Fitting a nanobody to a ParB/Sulfiredoxin domain

How do you grip a surface where aromatic rings sit among charges of both signs? This site on a ParB/Sulfiredoxin domain-containing protein from Actinomycetes mixes tyrosine, tryptophan and phenylalanine with arginine and acidic residues, across helices and loops. A binder must cover the rings without burying polar groups unpartnered.

Every structure and binding outcome here is computed, and none is measured.

The target: MLTVVQVLGMSSEDEMVSCFLSGELSSQRFGQNLRSHLAAAGQAEQLLTHPDLSDAGANFARRALLAATRGYGENRDLFENFPPEVTWTRALLSADEAASVRYLEYSYWVELSGGSRRPTDAAARIKAGLRAFDVSNEPFVDAAQALIRGERFPPLILVGEKQDNLVCLEGHLRLTAYAIVGFPTDIECLIGTAPTMGRWAQ

The starting nanobody: QVQLQESGGGLVQPGGSLRLSCAASGSTFGALDLGWYRQPPGKQREWVATINYRGNTKYADSVKGRFAISRDNAKNTVYLQMNDLKPEDTAVYYCNAKLMYSASWGQGTQVTVSS

Numbering runs sequentially along each chain, without an antibody scheme. Each trial alters the best design so far, called the parent.

Does Lys98Trp + Met100Leu gain or lose affinity? Result: a large predicted loss. In the parent's CDR3, Lys98 forms a salt bridge with the target's Glu80, and Met100 rests against its Tyr108. The variant has no reliable pose. Tryptophan cannot replace the charge, though either change could be responsible.

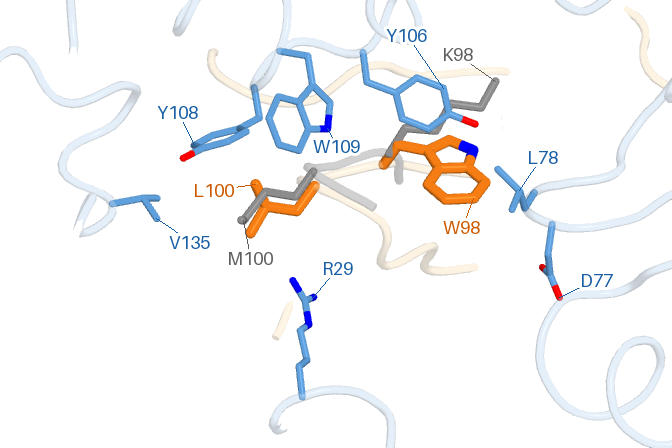
Lys98Trp + Met100Leu near the target's Asp77, Tyr106, Tyr108 and Trp109, with old side chains gray, new ones orange and target residues blue. These views use one predicted model apiece and draw its polar contacts as dashes; the text goes by what most predictions agree on, which may be fewer bonds.

What is the net effect of Leu32His + Ser102Leu? Result: a net loss in predicted binding. Leu32 in CDR1 only grazes the target's Ser107, and Ser102 in CDR3 brushes its Phe30, Arg70 and Tyr106. The variant cannot be placed confidently, and those faint contacts do not explain why.

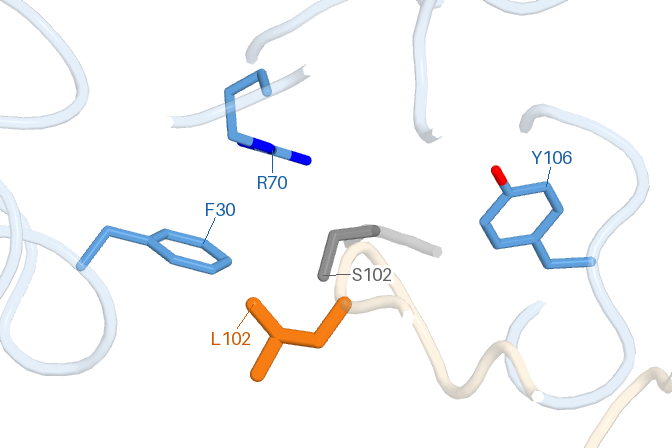
Ser102Leu with the target's Phe30, Arg70 and Tyr106.

Which way does binding move with Ala31Trp + Met100Ile? Result: sharply downward in the prediction. Ala31 in CDR1 lies against the target's Phe133, while Met100's backbone hydrogen-bonds to its Trp109. No dependable pose emerges. A bulky ring or a branched side chain might disturb these close approaches.

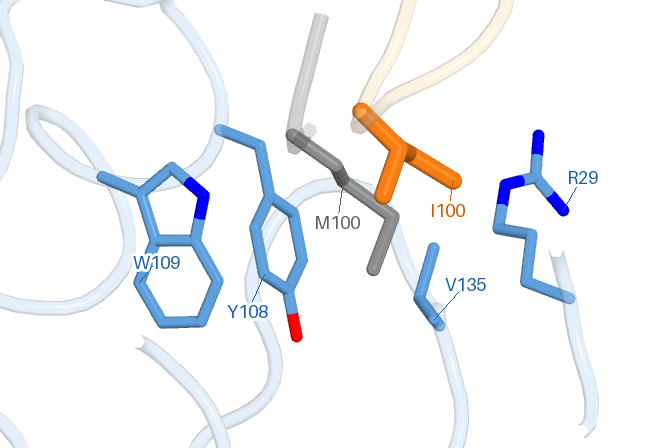
Met100Ile with the target's Arg29, Tyr108 and Trp109.

What happens with Ala31Val + Ser102Tyr? Result: modelled binding gets much weaker. Both changes enlarge small residues, beside the target's Phe133 and Phe30 respectively. Crowding is plausible, but the pose is too uncertain to locate it.

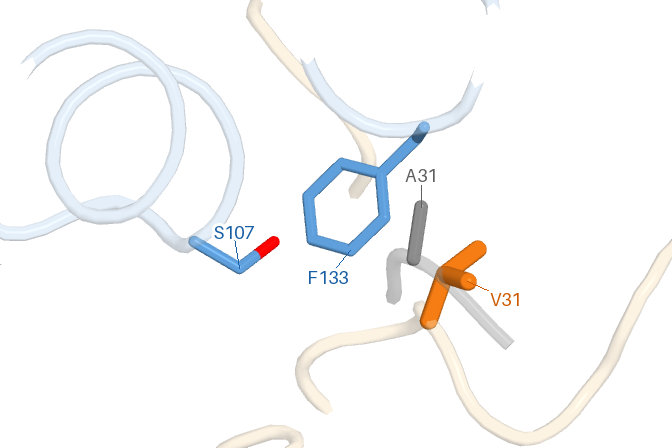
Ala31Val with the target's Ser107 and Phe133.

Does Leu99Arg + Tyr101Ser do anything to binding? Result: yes, it is predicted to strengthen it, and this becomes the parent. CDR3 position 99 stays marginal. Tyr101 lay against the target's Arg29, Phe30, Trp109 and His172. Serine gives that up, but keeps the backbone hydrogen bond to the target's Arg70 and adds one through its hydroxyl. Met100 now reaches the target's Arg29, while the binder's Arg54 loses its salt bridge to Glu111. The new bond may help, though neither change is tested alone.

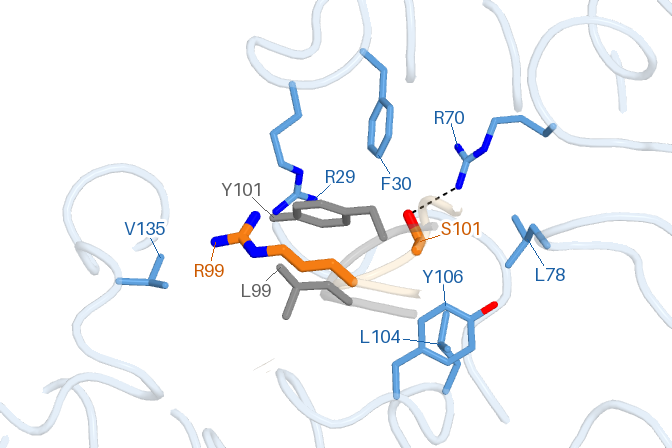
Leu99Arg + Tyr101Ser among the target's Arg29, Phe30, Arg70 and Tyr106.

How would you describe the impact of Ser102Trp? Result: negative, by prediction. The ring settles against the target's Phe30, Asn33 and Arg70, which serine touched lightly at most. However, Met100 loses its backbone bond to the target's Trp109, suggesting that the bulk displaces CDR3.

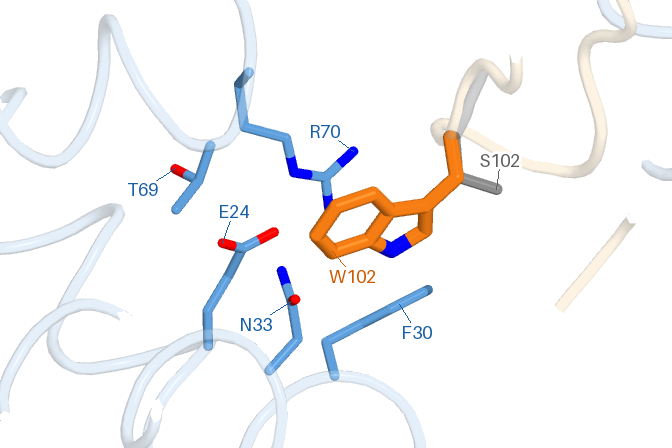
Ser102Trp with the target's Phe30, Asn33 and Arg70.

Does Arg54Asn + Lys98Arg gain or lose affinity? Result: predicted affinity falls steeply. Arg54 in CDR2 now hardly meets the target's Glu111, whereas Lys98 pairs with its Glu80. No trustworthy pose results despite the retained charge at 98. Lysine's shape may matter, but so may the change at 54.

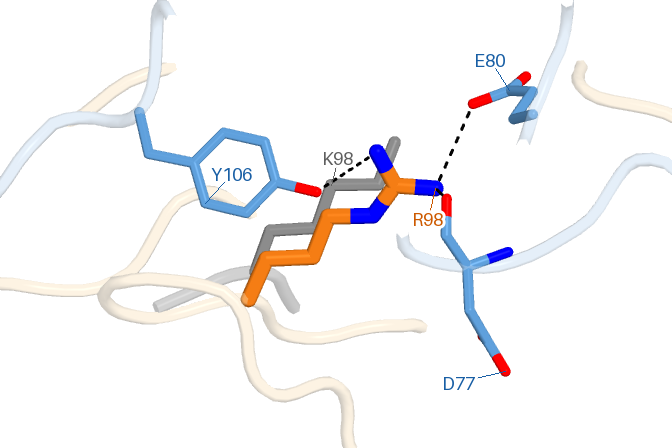
Lys98Arg with the target's Asp77, Glu80 and Tyr106.

What is the net effect of Asn52Leu? Result: a large net loss in computed binding. Asn52 in CDR2 only skims the target's Ser107, yet the variant has no convincing pose. Contacts do not explain this; perhaps the polar amide supports the loop's shape.

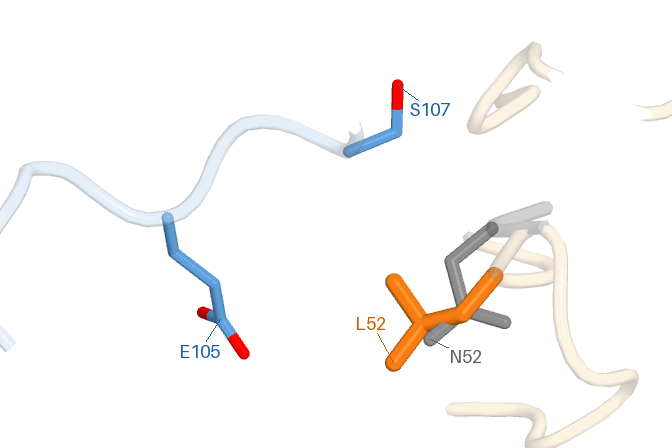
Asn52Leu with the target's Glu105 and Ser107.

Which way does binding move with Gly30Ile? Result: far downward, as modelled. Either residue at this CDR1 position just grazes the target's Phe133. Ala31 regains a backbone bond to the target's Ser107, but Met100 loses its bond to Trp109. Glycine may permit a loop shape that seats the whole binder better.

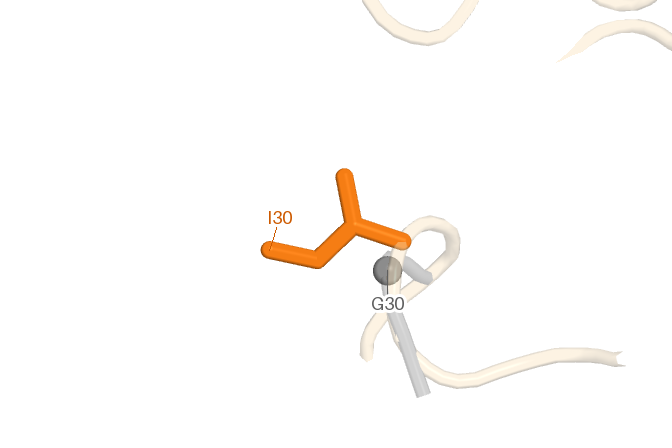
Gly30Ile, with no target residue close enough to draw.

What happens with Ser101Gly? Result: binding is expected to get much weaker. The hydroxyl that bonds to the target's Arg70 is gone, and the pose becomes uncertain. The original tyrosine managed without that bond, so having no side chain at all, and a floppier loop, may be the problem.

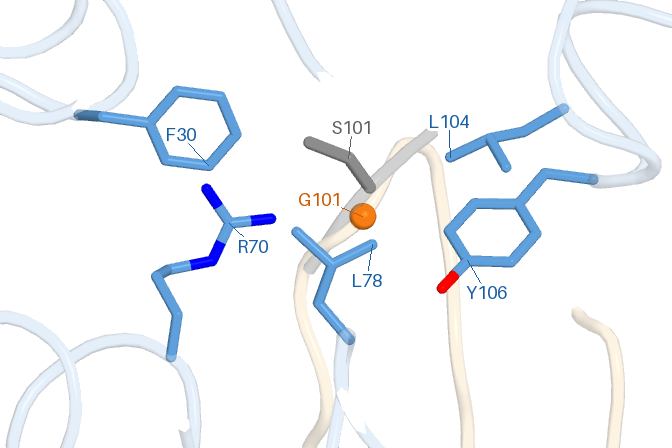
Ser101Gly with the target's Phe30, Arg70 and Tyr106.

Does Ala103His do anything to binding? Result: not really, it is predicted to be neutral, and the parent stays. Histidine keeps this CDR3 position's contact with the target's Asp77 and hydrogen-bonds to its Tyr106 and Leu78 backbone. Lys98 loses its salt bridge, however, so gains and losses may cancel.

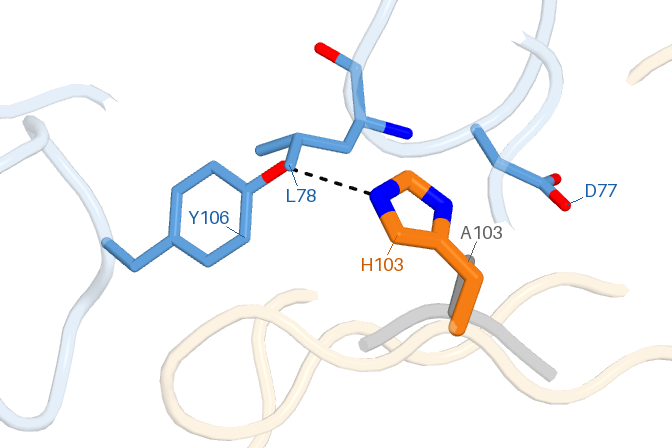
Ala103His with the target's Asp77, Leu78 and Tyr106.

How would you describe the impact of Ala31Val + Lys98Leu? Result: strongly negative in the model. Valine adds bulk beside the target's Phe133, and leucine offers no charge to its Glu80. With no credible pose, the blame cannot be divided.

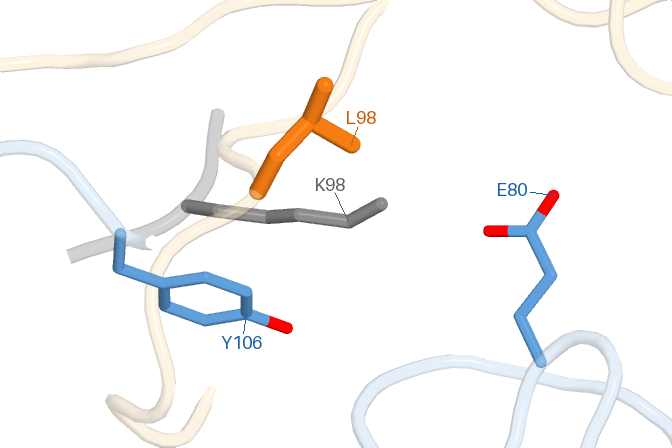
Lys98Leu laid onto the parent's pose, with the target's Glu80 and Tyr106.

Does Tyr53Ser gain or lose affinity? Result: a large predicted gain, making this the parent. The CDR2 tyrosine spread across the target's Ser107, Val110, Glu111 and Phe133, hydrogen-bonding to Glu111. Serine keeps the Phe133 contact and bonds to Ser107 through both backbone and side chain. A small polar residue seems to let the loop sit closer.

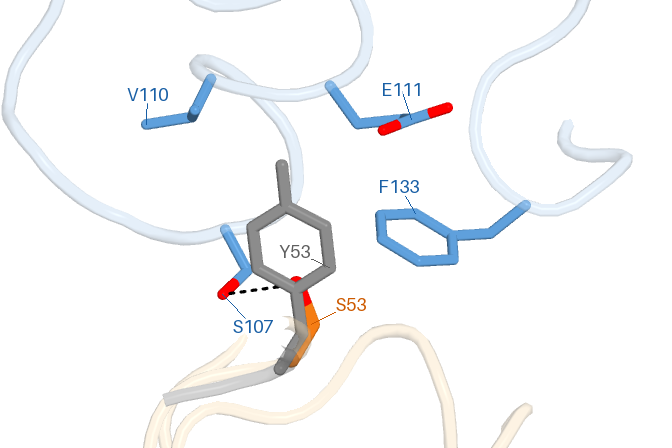
Tyr53Ser with the target's Ser107, Val110, Glu111 and Phe133.

What is the net effect of Lys98Phe? Result: a large net loss in predicted binding. The pose shifts, and the ring meets the target's Arg152 instead of Glu80 and Tyr106. The binder's Tyr37 loses its hydrogen bond to Glu80, and Met100 its bond to Trp109. This lone change suggests that lysine helps hold the interface in register.

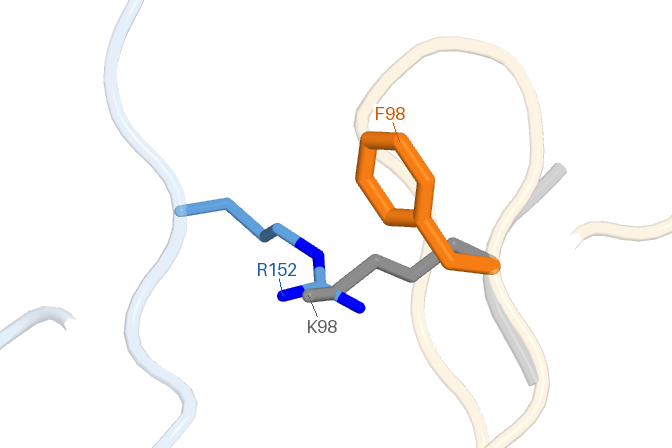
Lys98Phe with the target's Arg152, the old binder laid onto the new pose.

Which way does binding move with Arg99Tyr? Result: upward in the prediction, and the change is kept. Arg99 sat close to the target's Arg29, positive against positive. Tyrosine only brushes the target's Tyr106 and Val135, so the benefit probably comes from relieving repulsion.

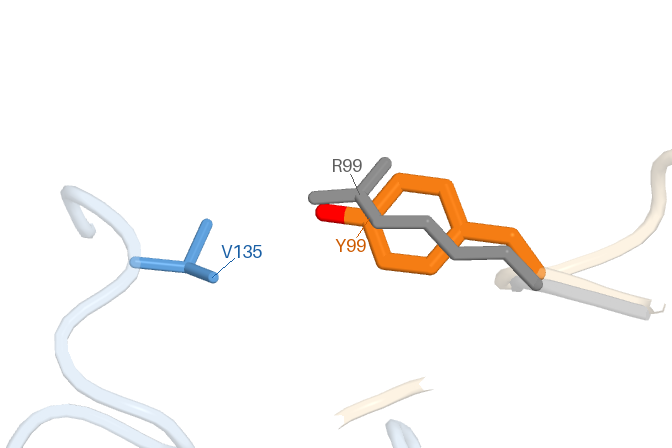
Arg99Tyr with the target's Val135.

What happens with Met100Pro? Result: modelled binding gets weaker. Proline keeps the contacts with the target's Arg29, Tyr108 and Trp109, including the backbone bond, and Tyr99 gains contact with Tyr108. But Ser101 loses its side-chain bond to the target's Arg70, perhaps because the rigid ring reorients its neighbor.

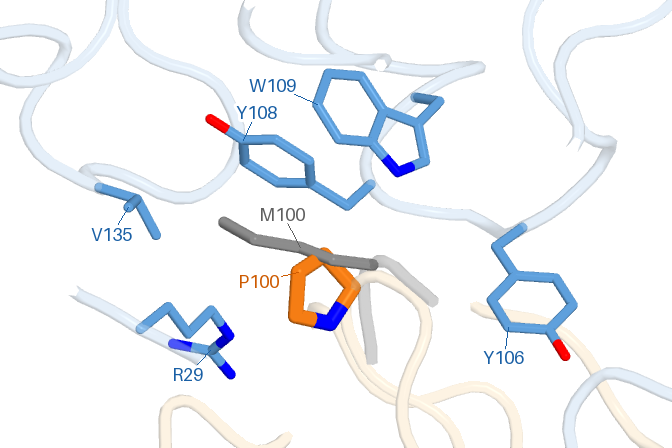
Met100Pro with the target's Arg29, Tyr108 and Trp109.

The best design overall is Tyr53Ser + Leu99Tyr + Tyr101Ser, with a confidently modelled interface and far better predicted binding than the start.

Its sequence: QVQLQESGGGLVQPGGSLRLSCAASGSTFGALDLGWYRQPPGKQREWVATINSRGNTKYADSVKGRFAISRDNAKNTVYLQMNDLKPEDTAVYYCNAKYMSSASWGQGTQVTVSS

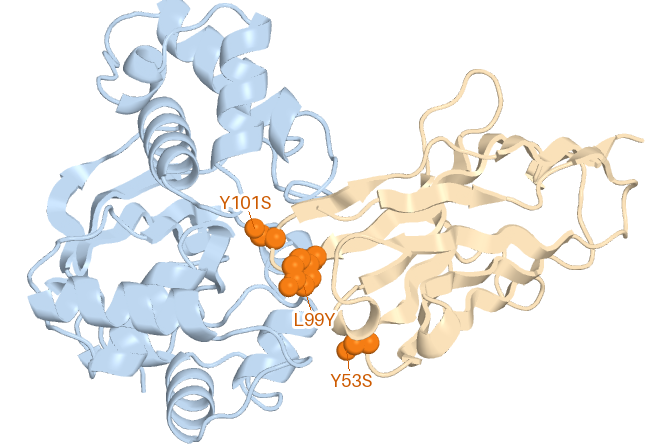
The whole complex, target pale blue and binder pale orange, with side chains that differ from the start as orange spheres.

So what does this target want? The predictions favor small hydrogen-bonding side chains at binder positions 53 and 101, facing the target's Ser107 and Arg70, with Asp33 also bonding to Ser107. They favor lysine at 98 for the target's Glu80, alongside framework Tyr37 and Trp105, which bond to Glu80 and Asp77. Flexible, hydrophobic Met100 covers the target's Arg29, Tyr108 and Trp109 while its backbone bonds to Trp109, and position 99 does better with uncharged tyrosine than arginine.

The predictions also favor keeping Gly30 and Asn52, and a small residue at 102 and, less certainly, at 31. Avoid glycine at 101, proline at 100, and bulk that adds contact at the expense of the hydrogen bonds holding CDR3 in place.